# Binding an acidic loop and its neighbouring helices on an endonuclease III domain

Carboxylates and exposed backbone groups are well solvated, so a binder that covers them must replace the hydrogen bonds they made with water. This site, on an endonuclease III domain-containing protein from Pseudomonadota, posed that problem in an aspartate-bearing loop beside helices with both nonpolar and charged side chains.

Target sequence: MKPFLGRSKKSPVRPVKRVRITQPSPTEKPTFPRLYSALRDHYGQQDWWPGDSPFEVMVGAILTQNTAWSNVEKALANLVAADVLSLTHMLRLPEPDLAALIRPAGYFNLKARRLQNLCRWLHNCGGVMALSSWETGRLRDALLGVNGVGMETADDILLYALDRDVFVVDSYTRRFFARIGIIDGGDAYDSLRATVERELGGGARVFAQFHALIIAHGKALCRKKPLCDTCPLRSICAFVRASA

Starting minibinder, 72 residues: GPTAAEVLRPIQAELRELRAMRAAGRDPPLWRRRARRLLRWARRAEERYPEARDALRFYHVQKYLRWKLFSR

This is the structural model for those sequences.
Amino acid sequence: MKPFLGRSKKSPVRPVKRVRITQPSPTEKPTFPRLYSALRDHYGQQDWWPGDSPFEVMVGAILTQNTAWSNVEKALANLVAADVLSLTHMLRLPEPDLAALIRPAGYFNLKARRLQNLCRWLHNCGGVMALSSWETGRLRDALLGVNGVGMETADDILLYALDRDVFVVDSYTRRFFARIGIIDGGDAYDSLRATVERELGGGARVFAQFHALIIAHGKALCRKKPLCDTCPLRSICAFVRASA
Amino acid sequence: GPTAAEVLRPIQAELRELRAMRAAGRDPPLWRRRARRLLRWARRAEERYPEARDALRFYHVQKYLRWKLFSR
Repeated sequence: MKPFLGRSKKSPVRPVKRVRITQPSPTEKPTFPRLYSALRDHYGQQDWWPGDSPFEVMVGAILTQNTAWSNVEKALANLVAADVLSLTHMLRLPEPDLAALIRPAGYFNLKARRLQNLCRWLHNCGGVMALSSWETGRLRDALLGVNGVGMETADDILLYALDRDVFVVDSYTRRFFARIGIIDGGDAYDSLRATVERELGGGARVFAQFHALIIAHGKALCRKKPLCDTCPLRSICAFVRASA
Repeated sequence: GPTAAEVLRPIQAELRELRAMRAAGRDPPLWRRRARRLLRWARRAEERYPEARDALRFYHVQKYLRWKLFSR
């Protein structure tokens, strides 16, 4: 579960002044830009993944592995109160002490080890400022080499902590894309990510918004048991057509 | 004119004060007014210093403030 499990900013209730958005034709395929615009219009701007520094966001990316964001916030609050939410302090903190502070996030012994792995790697790179000169592909390969950092966590860090032009594919994304009919089968993680990046465009800030909007949609309407009757994408959704 | 670091320093100082004030629950209307002002300041700073190395910290200040102002 991603850090966007909590609240999402809802689209303002649109008064009658909202000009009717062009209705897609029944035969028109969904496109990534169309999906982005529809979700943005419905749910509004998503300013998720709070952190006042790239390092805080990196820590959050580890803590949120298999954990609701509300529990990550409790763990982050403990780290802030203990004045250890910095690379220098966290690297020096004994692993059992770190585990105790992040207990609310669950899996805290494993996550403490993963955080120390990330901190050692980041320290050896010269800290966050040194990463600004790295090419994104090189940086991604290096992050994937950190024990405890898989593709989803690496791309969260690249996108949300470091503002790099990468998309993040999670279970909400896969469910939504399959239902809406925009993917043609079990595309590999990197293939799907690259397709979104190429076809949506717009860079990191757009990719972050789209990812967050998909999660908001997956929690509000396109749930495991979907609430399709009120879905703003009903008219172009393959799942709705197949279920009619 | 001033460097990105010289502009970032007072922004970070104000943010630290706002975080402490919020944690203590002190004066929510004043907190909101100062937070909105800081948000505008950080946005203008990111526009003024667009290089990724400089802009990243201004952008994160904005993300934090927008979350605290608008996510409740």

All structures and outcomes here were model predictions, not experimental results. Each candidate was made from the template, meaning the best design up to that point. At the start, binder helix 3 supplied most of the interface, with support from helices 1 and 2.

## The salt bridges and the nonpolar patch

The first candidate changed glutamate 46 to arginine and arginine 66 to leucine. The original residues formed salt bridges with target Arg205 and Asp47, respectively. Predicted binding strength was far lower than for the template. The binder could not be placed reliably. Repulsion from target Arg205 and loss of the Asp47 pairing were both plausible causes.

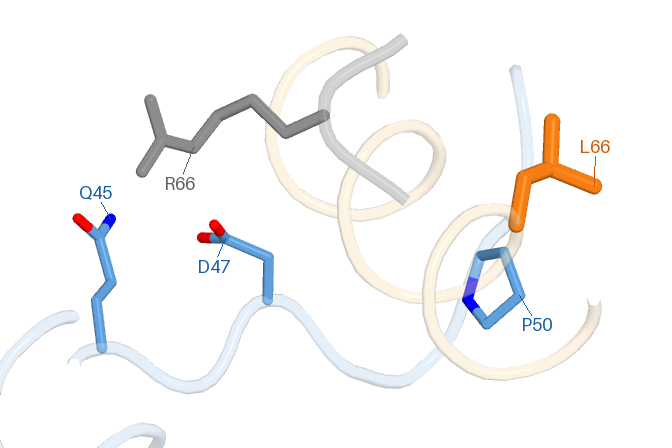
Arginine 66 to leucine, overlaid on the template's pose, with the old side chain gray, the new one orange, and target Gln45, Asp47 and Pro50 blue. These views use one predicted model apiece and draw its polar contacts as dashes; the description keeps to bonds found in a majority of the models.

Next came leucine 56 to glutamate, at a position resting against target Pro54 and Leu162. Relative to the template, computed affinity decreased sharply. No dependable complex emerged, probably because a carboxylate gave up water against this nonpolar patch and received nothing in return.

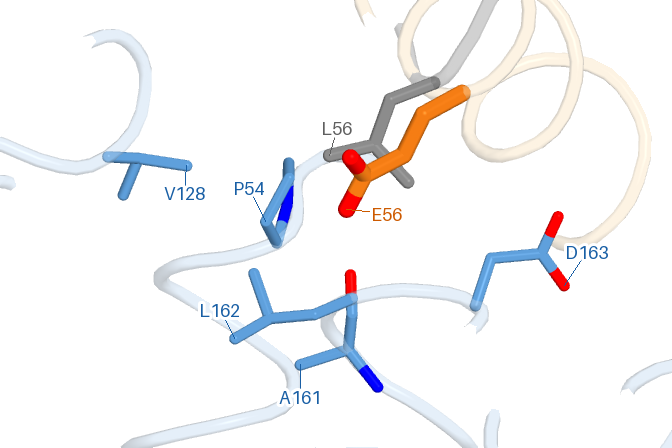
Leucine 56 to glutamate, overlaid on the template's pose near target Pro54, Leu162 and Asp163.

## Along the aspartate loop

Changing tyrosine 64 to threonine removed a ring that lay against target Gly51 and Asp52. The variant showed much poorer predicted binding. Its placement was uncertain, but the short, branched threonine may have been unable to replace the ring's contact with the loop.

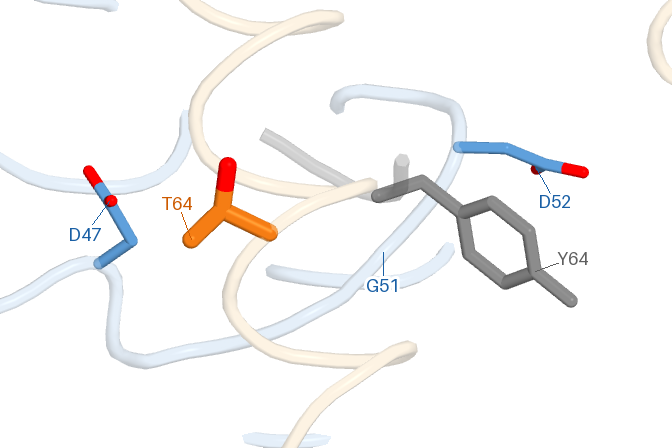
Tyrosine 64 to threonine, overlaid on the template's pose beside target Asp47, Gly51 and Asp52.

Phenylalanine 70 to arginine altered a residue with no lasting target contact. Set against the template, this variant was predicted to be a far stronger binder, and it became the new template. Binder Arg70 formed a salt bridge with target Asp47 and a hydrogen bond to the backbone of target Gln45. Putting a long cation within reach of the acidic loop likely explained the gain.

Other contacts shifted too. Binder His60 met target Asp52, binder Lys63 met target Trp49, and binder Lys68 paired with target Glu73. Binder Arg57 let go of target Asp52 and Ser53, while Lys63 lost its hydrogen bond to target Tyr160.

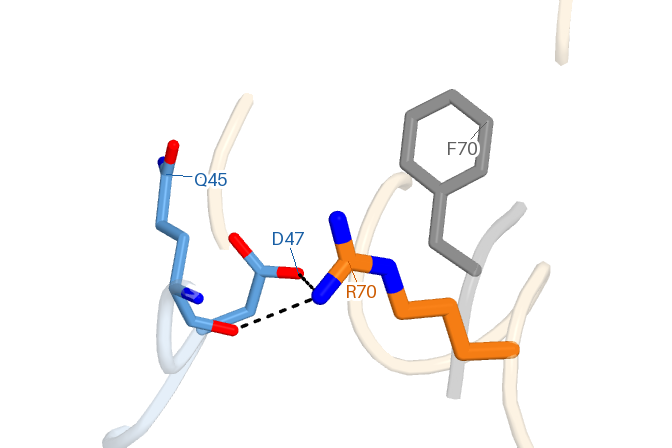
Phenylalanine 70 to arginine, with target Gln45 and Asp47.

Arginine 66 to methionine replaced the other residue salt-bridged to target Asp47. In this binder, the change was a large setback for modelled binding. It gave no trustworthy pose. Methionine is long and flexible but neutral, which suggested that the charge at position 66 mattered even with binder Arg70 nearby.

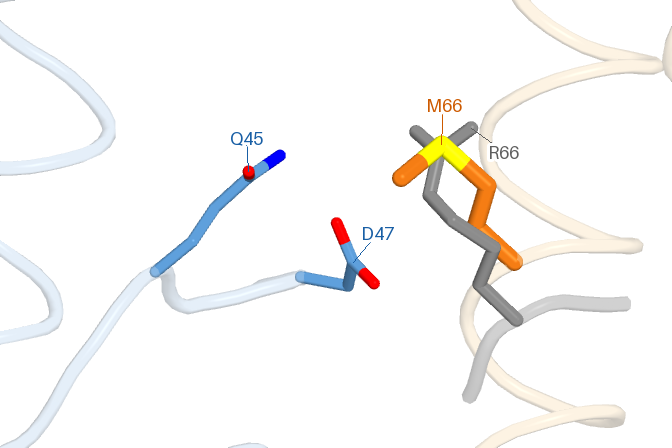
Arginine 66 to methionine, with target Gln45 and Asp47.

## The middle of binder helix 3

Tyrosine 59 to phenylalanine came with valine 61 to glutamate. The tyrosine leaned on target Arg205, and the valine grazed target Asp52. The pair was classed as strongly affinity-lowering in the prediction. Without a reliable structure or single changes, the missing hydroxyl could not be separated from possible repulsion between the new glutamate and target Asp52.

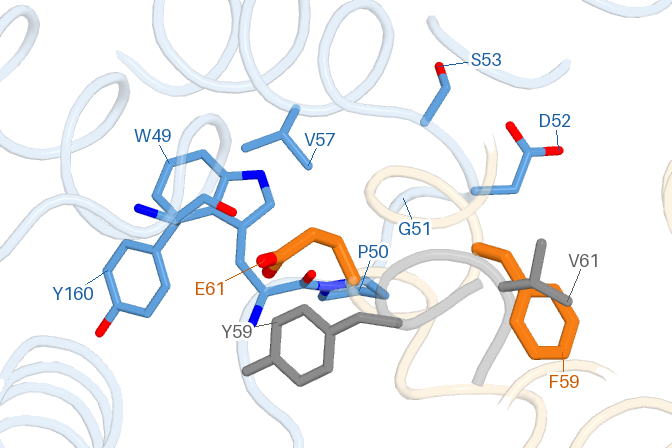
Tyrosine 59 to phenylalanine and valine 61 to glutamate, overlaid on the template's pose near target Trp49, Asp52 and Tyr160.

Another candidate combined histidine 60 to glycine with lysine 63 to histidine. Binder His60 nestled among target Asp52, Ser53, Pro54, Val57 and Ala161, hydrogen-bonding to the Ala161 backbone. Binder Lys63 touched target Trp49 and bonded to its backbone. Expected binding strength fell far below the template's, and the pose was unresolved. Glycine probably left a cavity and loosened the helix, while histidine may have lacked lysine's reach.

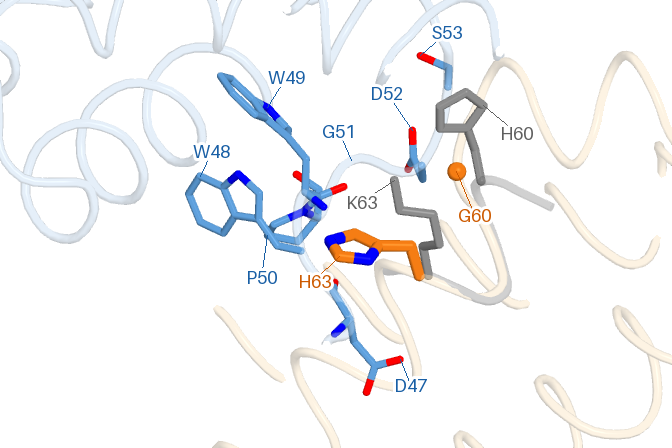
Histidine 60 to glycine and lysine 63 to histidine, overlaid on the template's pose along target Asp47 to Ser53.

## Facing target Met129 and Gly51

Arginine 53 to proline was paired with tyrosine 64 to aspartate. The arginine lay against target Met129, and the tyrosine against target Gly51 and Asp52. Predicted affinity increased over the template's, and both changes were carried forward.

Binder Pro53 contacted target Met129 and Ser132. Binder Asp64 kept the tyrosine's neighbours and hydrogen-bonded to the backbone of target Gly51, despite the like charge of target Asp52 close by. Binder Lys63 also reached target Trp48, while binder Lys68 lost target Glu73. The proline's fit or the new hydrogen bond may have helped, but neither change was tested alone.

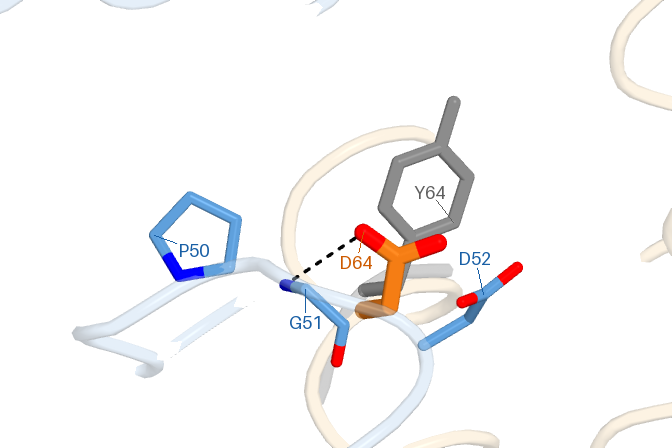
Tyrosine 64 to aspartate, with target Pro50, Gly51 and Asp52.

Arginine 57 to asparagine shortened a side chain resting on target Pro54. The variant showed essentially unchanged computed binding, so the template stayed. The asparagine only brushed target Asp52, Ser53, Pro54 and Met129. Target Asp52 gained a salt bridge with binder Lys68 and lost contact with binder His60. The arginine apparently contributed little that could not be replaced.

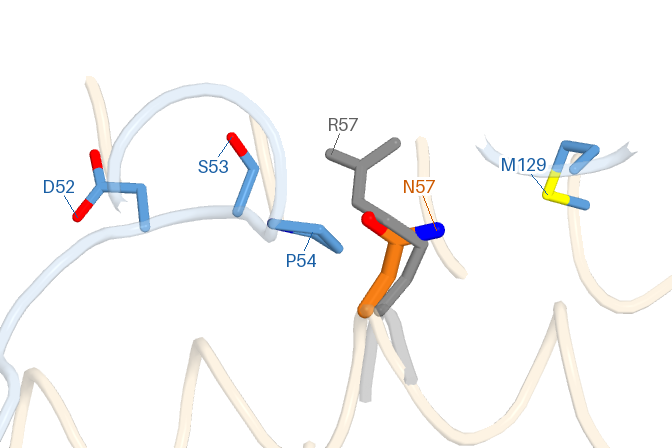
Arginine 57 to asparagine, with target Asp52, Ser53, Pro54 and Met129.

Proline 53 to leucine changed the residue touching target Met129 and Ser132. Against the template, the variant was a far weaker predicted binder, with no convincing placement. Size alone was a poor explanation, since arginine had been accommodated earlier. Leucine's branched shape or the loss of proline's backbone restraint may have mattered.

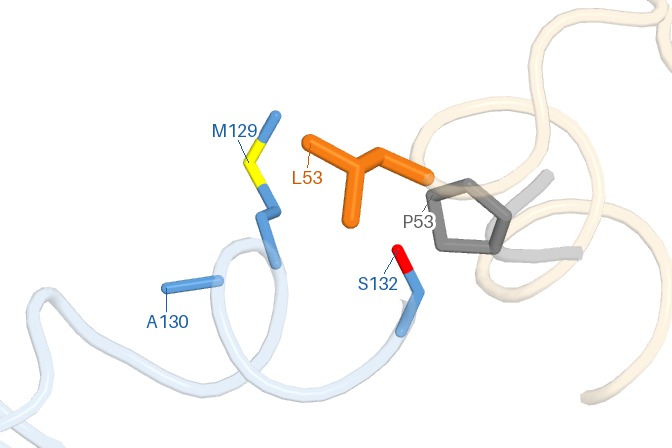
Proline 53 to leucine, with target Met129, Ala130 and Ser132.

## Binder helices 1 and 3 around target Asp52

Leucine 15 to threonine altered a helix 1 residue lying against target Asp52. The change was an improvement for predicted binding and entered the template. Threonine touched the same residue, so the contacts did not explain the gain. A smaller, polar side chain may simply have been a better neighbour for a carboxylate.

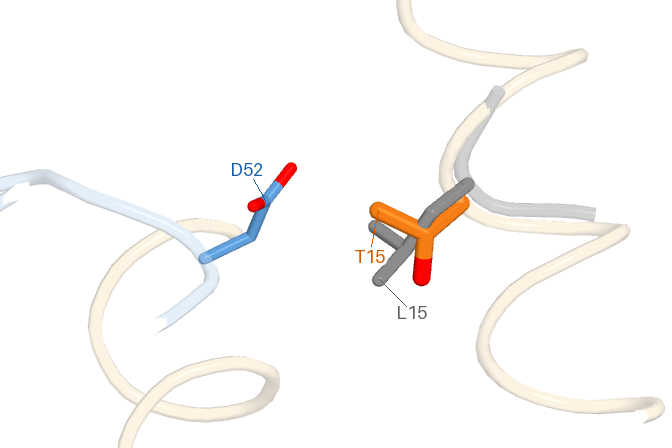
Leucine 15 to threonine, with target Asp52.

Arginine 57 to asparagine was then tried on this template, where the arginine still met target Pro54. The variant was computed to be roughly affinity-preserving and was not kept. Asparagine made only glancing contact with target Asp52, Pro54 and Met129, again suggesting a tolerant position.

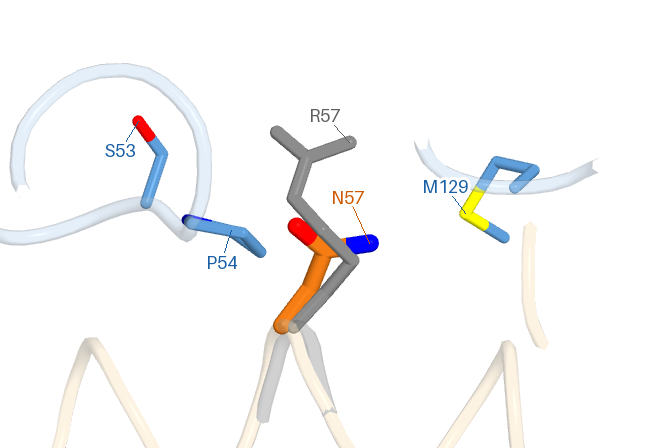
Arginine 57 to asparagine, with target Ser53, Pro54 and Met129.

Arginine 19 to tyrosine accompanied proline 53 to valine. The arginine formed salt bridges with target Asp52 and Glu56 and touched target Val80, while the proline met target Met129 and Ser132. Modelled binding strength was much lower than for the template, and no pose could be trusted. Lost charge pairing, replacement of the proline, or both could have been responsible.

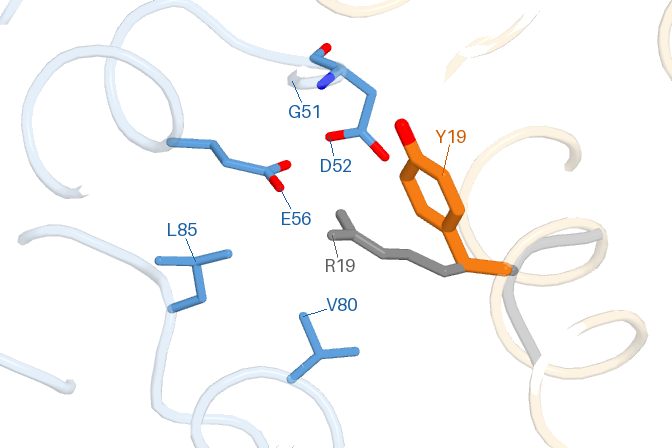
Arginine 19 to tyrosine, overlaid on the template's pose near target Asp52, Glu56 and Val80.

## Contacts with the target backbone

Tyrosine 59 to arginine was combined with histidine 60 to glycine. The tyrosine lay on target Arg205, and the histidine sat between the target's loop and its Ala161. With the template as reference, predicted affinity decreased steeply. The geometry was uncertain, but a cation beside target Arg205 and an emptied histidine site were both likely penalties.

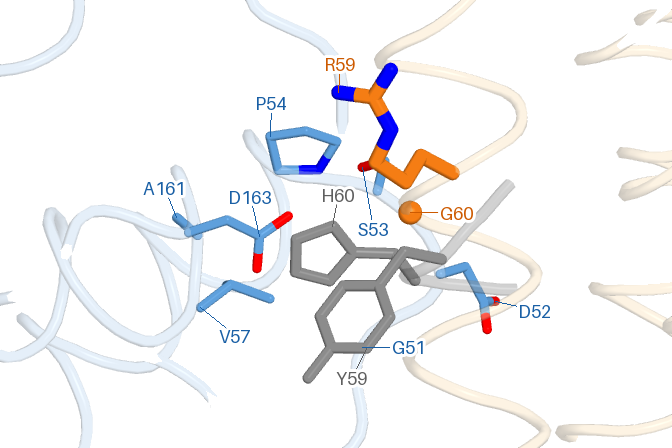
Tyrosine 59 to arginine and histidine 60 to glycine, with target Asp52, Pro54, Val57, Ala161 and Asp163.

Lysine 63 to histidine came with aspartate 64 to tyrosine. In this template, the lysine ran along target Asp47, Trp48 and Trp49 and hydrogen-bonded to the backbones of target Trp49 and Tyr160. The aspartate touched target Asp52 and bonded to the backbone of target Gly51. The variant showed far poorer expected binding and lacked a reliable pose. Because earlier templates had accommodated Tyr64, the lysine's loss seemed the likelier cause, though it was never isolated.

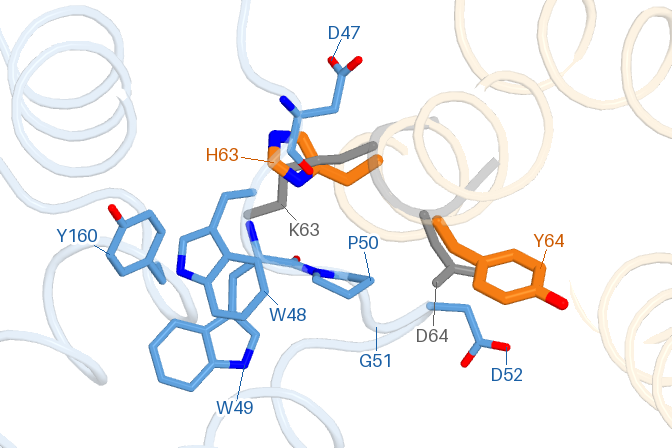
Lysine 63 to histidine and aspartate 64 to tyrosine, overlaid on the template's pose near target Trp49, Gly51, Asp52 and Tyr160.

Histidine 60 to alanine was joined by valine 61 to histidine. Binder His60 bridged the target's loop and Ala161, while the valine skimmed target Asp52. Compared with the template, this was predicted to be a much weaker binder, and its placement remained unclear. Alanine favors helices, so losing the imidazole's contacts seemed a better explanation than a loosened helix, although added bulk at position 61 could also have contributed.

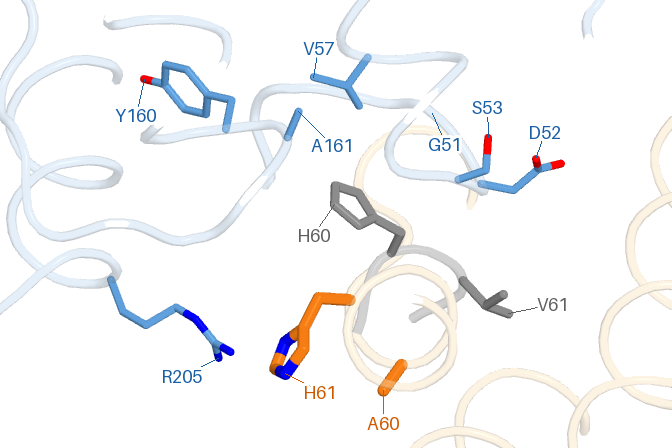
Histidine 60 to alanine and valine 61 to histidine, overlaid on the template's pose near target Asp52, Ser53, Val57 and Ala161.

## The whole interface

The best design carried leucine 15 to threonine, arginine 53 to proline, tyrosine 64 to aspartate and phenylalanine 70 to arginine. Its interface was modelled with confidence, and its predicted binding was far better than the starting design's.

Best sequence: GPTAAEVLRPIQAETRELRAMRAAGRDPPLWRRRARRLLRWARRAEERYPEAPDALRFYHVQKDLRWKLRSR

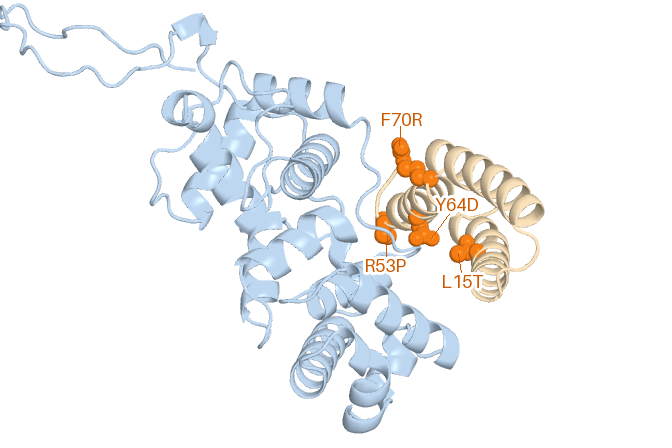
The final complex, with the target pale blue, the binder pale orange, and side chains that differ from the start as orange spheres.

The predictions favored cations facing the target's acids. The clearest cases were binder Arg66 and Arg70 at target Asp47. They also favored nonpolar binder Leu56 against target Pro54 and Leu162, proline over leucine at binder position 53, and threonine over leucine at position 15. Position 64 accommodated tyrosine or, alongside Pro53, an aspartate that bonded to the target backbone.

Evidence from paired changes supported keeping binder His60 and Lys63 for packing and backbone hydrogen bonds, binder Arg19 for target Asp52 and Glu56, and binder Glu46 and Tyr59 for target Arg205. Binder position 57 accepted either arginine or asparagine. The predictions disfavored a carboxylate at binder position 56, threonine at 64 and a neutral side chain at 66 and, less certainly, a very small residue at 60 or a cation facing target Arg205.